Nanobody mutants against phosphoglucomutase

The target was phosphoglucomutase from Eubacteriales, possibly a single domain of it: MFVEKLNKKPSGVYIIEEEKDIVNGIWEGFLDHDNVNHQSISIYTEPKFTGEKVDNYFISTPSETPWKTHLKVFSKSEKIYIVYETTGDQVEAEDINSINQRFDDYRENGVIDGGYFIRDGDM

The starting nanobody, numbered sequentially along its chain, was: QVQLQESGGGLVQAGGSLRLSCAASGRTSSIDEMGWFRQAPGKEREFVAAIDLGGGSTNYADSVKGRFTISRDNAKNTVYLQMNSLKPEDTAVYYCAAIVKLGRHTLYEYWGQGTQVTVSS

This is the structural model for those sequences.
Amino acid sequence: MFVEKLNKKPSGVYIIEEEKDIVNGIWEGFLDHDNVNHQSISIYTEPKFTGEKVDNYFISTPSETPWKTHLKVFSKSEKIYIVYETTGDQVEAEDINSINQRFDDYRENGVIDGGYFIRDGDM
Amino acid sequence: QVQLQESGGGLVQAGGSLRLSCAASGRTSSIDEMGWFRQAPGKEREFVAAIDLGGGSTNYADSVKGRFTISRDNAKNTVYLQMNSLKPEDTAVYYCAAIVKLGRHTLYEYWGQGTQVTVSS
Repeated sequence: MFVEKLNKKPSGVYIIEEEKDIVNGIWEGFLDHDNVNHQSISIYTEPKFTGEKVDNYFISTPSETPWKTHLKVFSKSEKIYIVYETTGDQVEAEDINSINQRFDDYRENGVIDGGYFIRDGDM
Repeated sequence: QVQLQESGGGLVQAGGSLRLSCAASGRTSSIDEMGWFRQAPGKEREFVAAIDLGGGSTNYADSVKGRFTISRDNAKNTVYLQMNSLKPEDTAVYYCAAIVKLGRHTLYEYWGQGTQVTVSS
């Protein structure tokens, strides 16, 4: 699933809440945005900072991609809501290559001049 | 590109009432919900109440249910928080927030400057 990148803020932070499904008592994965303030992470069983606070989780960061945040969260709830601060996302080479591929697809399949762009197909 | 202006805070005795207002200006068409959060010194920010600008459904923190009412005036791009039966525990800076939903993500994108509510015993 494609997640829209957040532009870096010159000052201040974004406050993000991600809804995740617990499967067999666990959710494990990367947060969808980069440059997360690990001290700002709070996890709840209901949206909008409500329900019970979930304290049983582990944070890690891959050495080769230090801007990414990985969590392993344990909860009896069916859903959790992970709230955190970020200054915005890292632009990576893959992001640029993805744009080039979409442009190539439009060139082959869509009208570029004299009309509306046909949106790239399913991502 | 959205500005939020809060008003209505002040000092009130326990058992009293206040009404907070939050006027939104700018490009407000992207906002899905508006709500109120509060923060007392040395404590984490906590949710108070929110209203869905589309369907008008409301939700409240358990600590304020039955005492606080959130409402909206679409013509003025304004939401209100009517606070009744106030307790000293309600003392905090109250912040208005404009909330944008992006699929399974919620972005708390715009915040007001805050208005102080002080409830004396």

All structures and binding outcomes here were predicted, and none were measured.

With G103S and E109Y in CDR3, the binder was predicted to outperform the starting design, and this mutant became the template. Position 103 made no lasting contact before or after. Tyr109, unlike the glutamate, lay against the target's Ile15, Glu17 and Phe49, hydrogen bonding to the Ile15 backbone and to Glu17. The binder's Tyr108 had held that role, so the loop apparently slid along the target strand. The binder's His105 likewise took over a backbone bond to the target's Glu19 from Arg104. The mutations came together, so their shares of the gain were unclear.

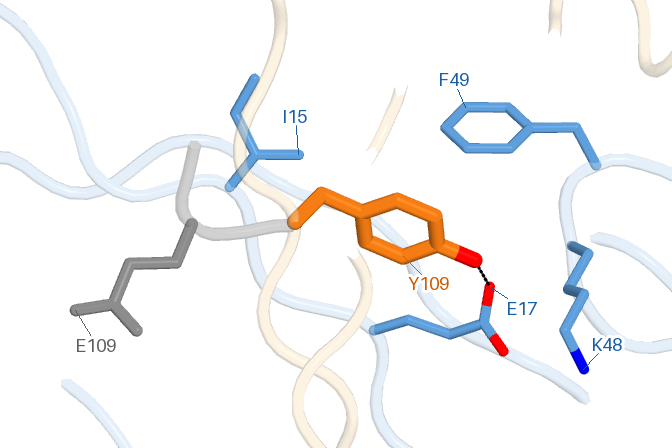
E109Y beside the target's Ile15, Glu17, Lys48 and Phe49, with the old side chain gray, the new one orange and target residues blue. Dashes in these pictures mark polar contacts in a single prediction; a bond that most other predictions lack is treated as absent in the text.

With T106Y in CDR3, the target was predicted to be engaged worse than by the template. Thr106 had only brushed the target's Ile16, Glu17, Glu18 and Asp32. The tyrosine reached Val3, Ile16 and His33, hydrogen bonding to the histidine. These new contacts brought no benefit, perhaps because the ring was too bulky for the site.

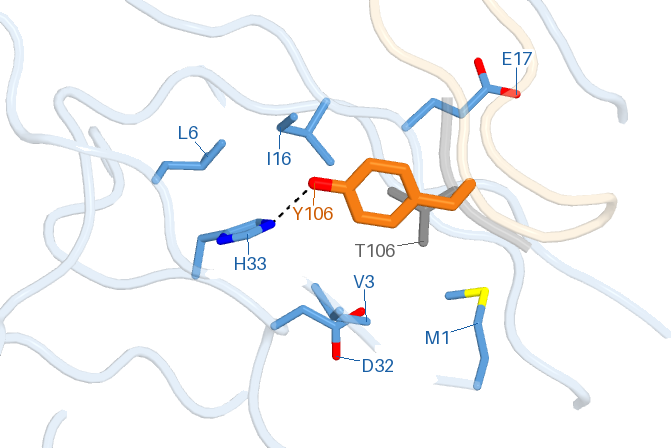
T106Y with the target's Val3, Ile16, Asp32 and His33.

Next to the template, the I99R mutant was predicted to bind far worse. Ile99 in CDR3 had rested against the target's Lys48, whereas arginine put a positive charge near that lysine, probably repelling it. The binder also lost a hydrogen bond from His105 to the target's Glu19, and the packing of Tyr109 against Ile15.

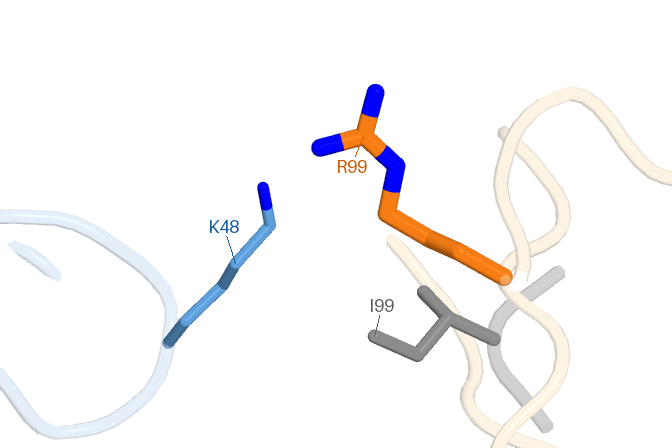
I99R with the target's Lys48.

With E33W in CDR1, the binder fell far short of the template in the prediction. Glu33 had formed a salt bridge with the target's Lys48. Tryptophan still touched the lysine, but nonpolar contact seemed a poor substitute for an opposite charge.

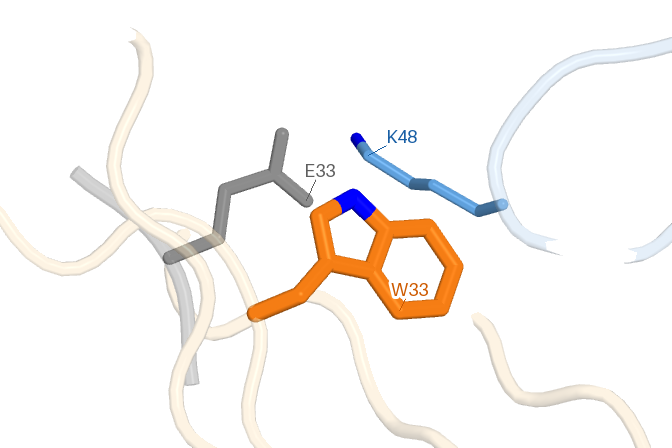
E33W with the target's Lys48.

With L107H and Y109L in CDR3, modelled engagement of the target was far worse than with the template. Leu107 had lain against the target's Glu17 and bonded to its backbone, while Tyr109 had contacted Ile15, Glu17 and Phe49. The mutant could not be placed reliably, so its contacts were unknown and neither mutation could be singled out.

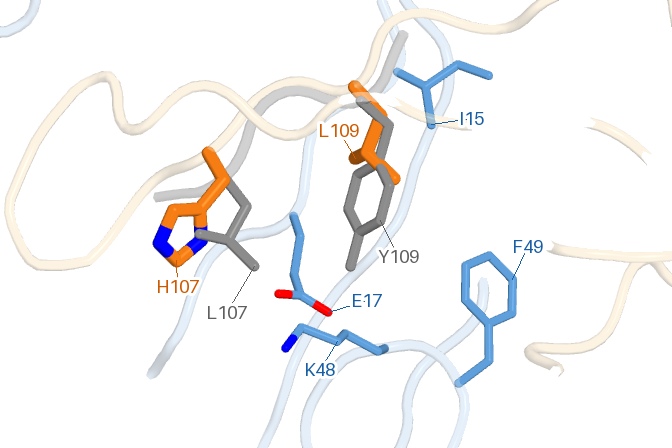
L107H and Y109L with the target's Ile15, Glu17, Lys48 and Phe49.

Compared with the template, the T106L mutant was expected to bind far worse. Leucine pressed against the target's Ile16 and Glu18, which threonine had only grazed. The contacts did not explain so large a drop, though a larger nonpolar group may have suited the acidic surroundings poorly.

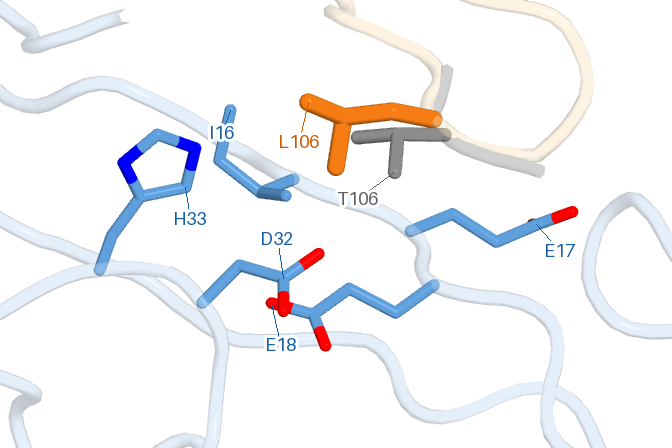
T106L with the target's Ile16, Glu17, Glu18, Asp32 and His33.

With E33K, the binder was predicted to underperform the template by a wide margin. The new lysine lay against the target's Lys48, but the salt bridge was gone. As with tryptophan, losing the negative charge was the likely cost, here with a like charge in its place.

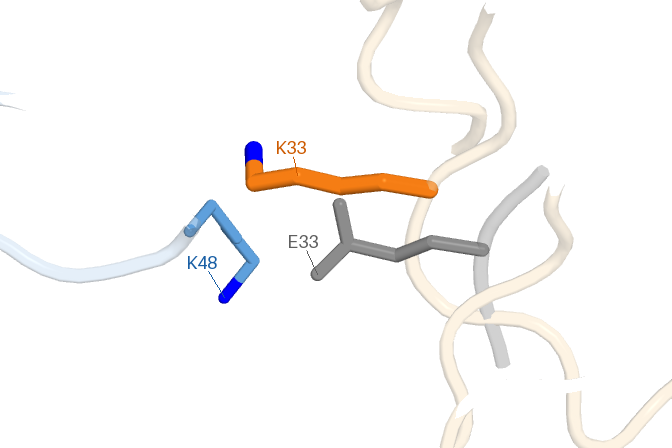
E33K with the target's Lys48.

With L107W, the target was predicted to be engaged better than by the template, and the mutation was kept. Tryptophan preserved leucine's backbone bond and packing with the target's Glu17 and extended to Glu19. Its broad ring plausibly covered the nonpolar stems of both glutamates. The binder also gained a hydrogen bond from Thr106 to the target's Asp32, and contact between Ala50 in CDR2 and the target's Lys48.

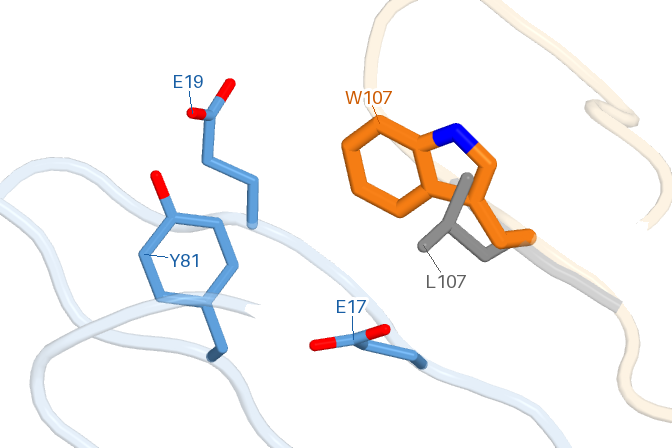
L107W with the target's Glu17, Glu19 and Tyr81.

Next to the new template, the E33S mutant bound worse in the prediction. Serine hardly reached the target's Lys48 and could not replace the salt bridge. The penalty was milder than those of tryptophan and lysine on the earlier template, perhaps because serine added neither bulk nor positive charge.

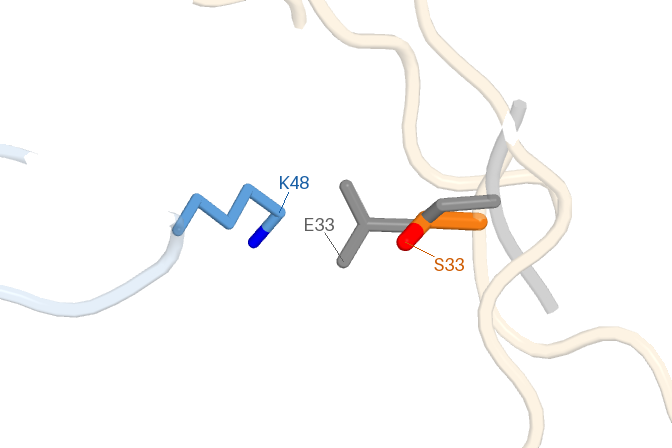
E33S with the target's Lys48.

With I99V and H105P in CDR3, the binder was predicted to perform far below the template. Ile99 had touched the target's Lys48, and His105 had hydrogen bonded to Glu19, including backbone to backbone. No dependable binding arrangement emerged for the mutant. Valine is shorter than isoleucine, and proline lacks the amide hydrogen used in strand pairing, so either could have contributed.

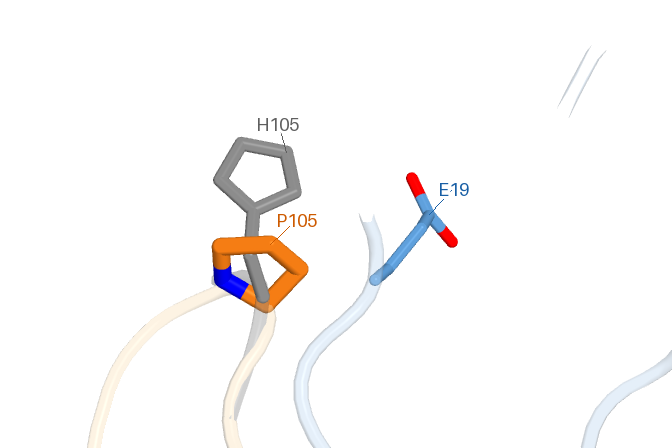
H105P with the target's Glu19.

With E33R and Y109R, predicted engagement of the target was far worse than with the template. The binder settled in a different orientation, where Arg33 had no stable contact in place of the salt bridge to the target's Lys48. Arg109 left the tyrosine's site at the target's Ile15, Glu17 and Phe49, instead pairing with the backbone of Val13 and forming a salt bridge with Glu85. These contacts apparently could not offset the two lost anchors.

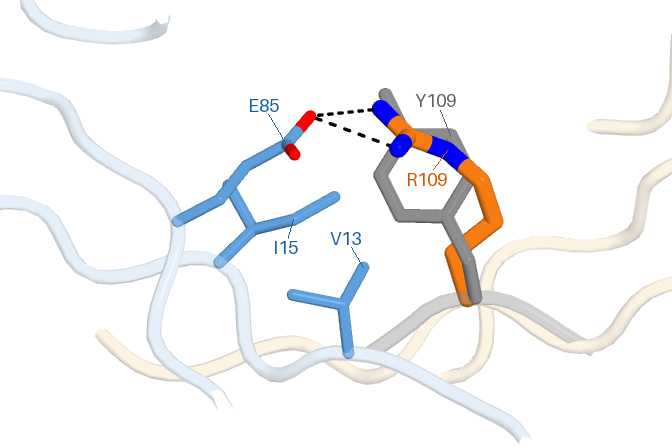
Y109R with the target's Val13, Ile15 and Glu85, with the old binder laid onto the new pose.

Against the template, which now carried Trp107, the T106L mutant was predicted to bind worse. Leucine kept threonine's contact with the target's Glu18 but lost the hydrogen bond to Asp32. That bond could not be the whole explanation, since leucine had also fared poorly on a template without it. Small size probably mattered along with polarity.

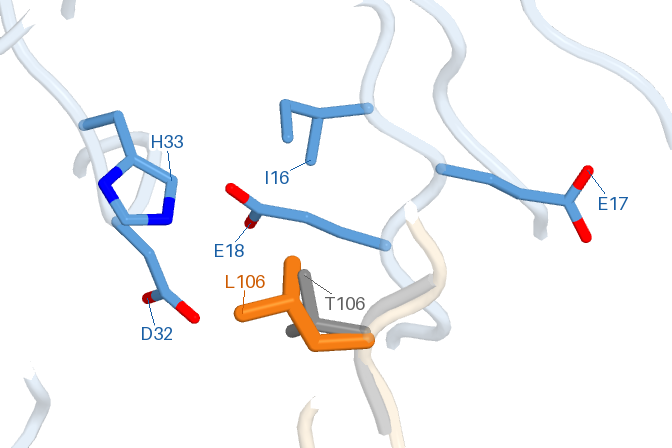
T106L with the target's Ile16, Glu17, Glu18, Asp32 and His33.

With Y109E alone, the binder was predicted to trail the template badly. The restored glutamate touched the target's Ile15 but lost the backbone bond to it and the contacts with Glu17 and Phe49. The binder's Phe47 and Ala50 also lost contact with the target's Lys48. Glutamate lacked the ring and brought a like charge toward Glu17, which suggested that Tyr109 had driven much of the first mutant's gain.

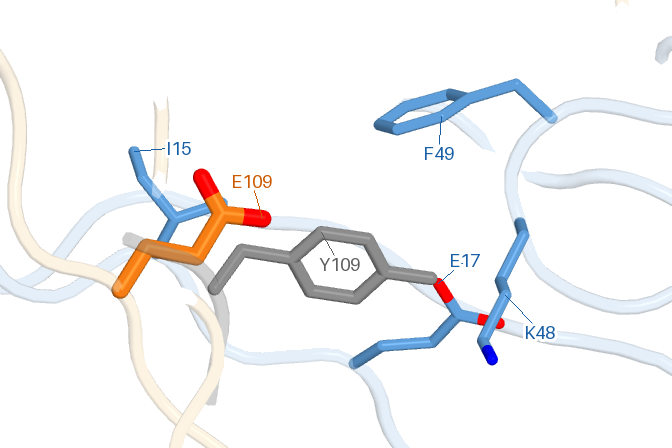
Y109E with the target's Ile15, Glu17, Lys48 and Phe49.

With W107I, the target was expected to be engaged far worse than by the template. Isoleucine kept the backbone bond and packing with the target's Glu17 but did not reach Glu19, and the binder's Ala50 parted from the target's Lys48. As the leucine comparison had suggested, the position seemed to reward a broad ring over a smaller aliphatic group.

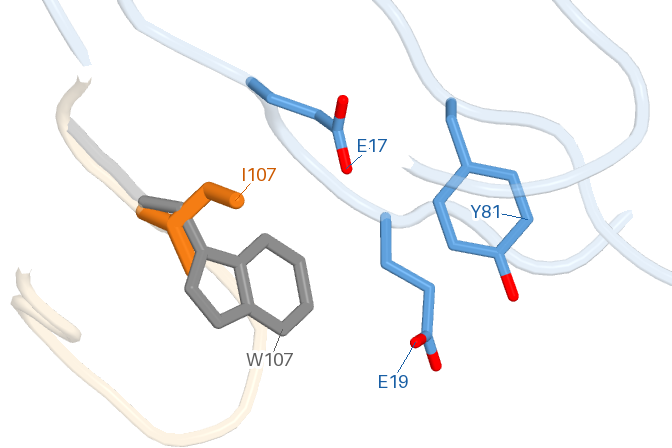
W107I with the target's Glu17, Glu19 and Tyr81.

Next to the template, the Y108L mutant was predicted to bind better, and it became the template. Tyr108 in CDR3 had contacted the target's Tyr14, Ile15 and Ile16 and hydrogen bonded to Lys9. Leucine retained only Tyr14 and Ile16. The shrinking contacts did not explain the gain, though a compact nonpolar side chain may have fitted that patch more easily.

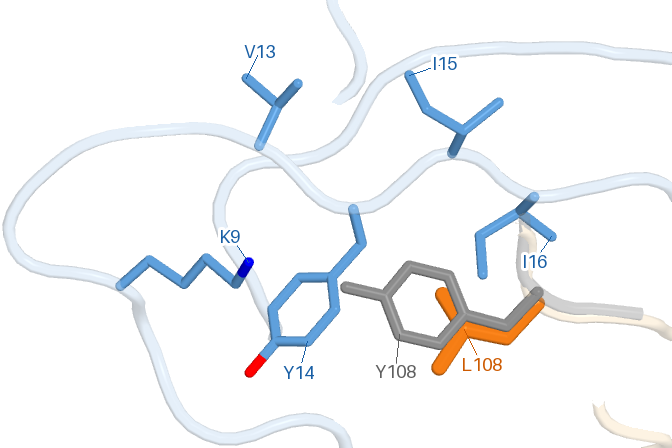
Y108L with the target's Lys9, Tyr14, Ile15 and Ile16.

The best design carried G103S, L107W, Y108L and E109Y. It was predicted to bind far better than the start, with a confidently modelled interface.

Its sequence was: QVQLQESGGGLVQAGGSLRLSCAASGRTSSIDEMGWFRQAPGKEREFVAAIDLGGGSTNYADSVKGRFTISRDNAKNTVYLQMNSLKPEDTAVYYCAAIVKLSRHTWLYYWGQGTQVTVSS

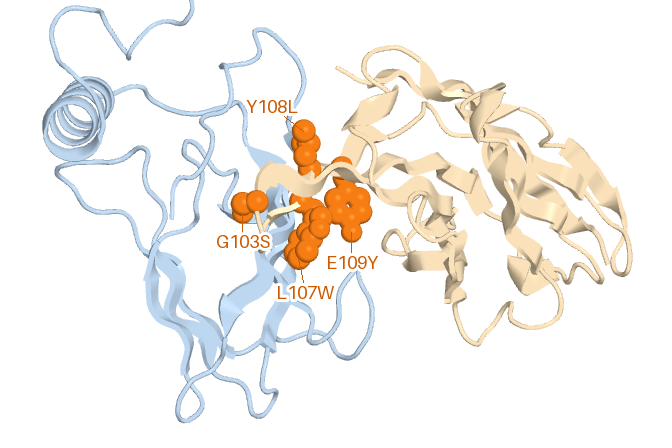
The final complex, with the target pale blue, the binder pale orange and side chains that differ from the start as orange spheres.

Overall, the predictions favored a CDR3 paired along the target's strand, with the backbones of binder residues 105, 107 and 109 bonded to Glu19, Glu17 and Ile15. They favored tryptophan at 107 across the target's Glu17 and Glu19, and tyrosine at 109 against Ile15, Glu17 and Phe49. On the strand's other face, they preferred small, polar threonine at 106 near Asp32 and leucine at 108 against Tyr14 and Ile16.

Around the target's Lys48, they favored glutamate at binder position 33 and isoleucine at 99. The binder's framework residues Phe37, Phe47 and Trp111 supplied aromatic contacts around that lysine and Phe49, and Glu44 formed a salt bridge with the target's Lys53, though none of these was varied. The predictions argued against removing the charge at 33, placing a positive charge near Lys48, enlarging 106 and giving up the rings at 107 or 109. Proline at 105 was also suspect, but was tried only alongside another mutation.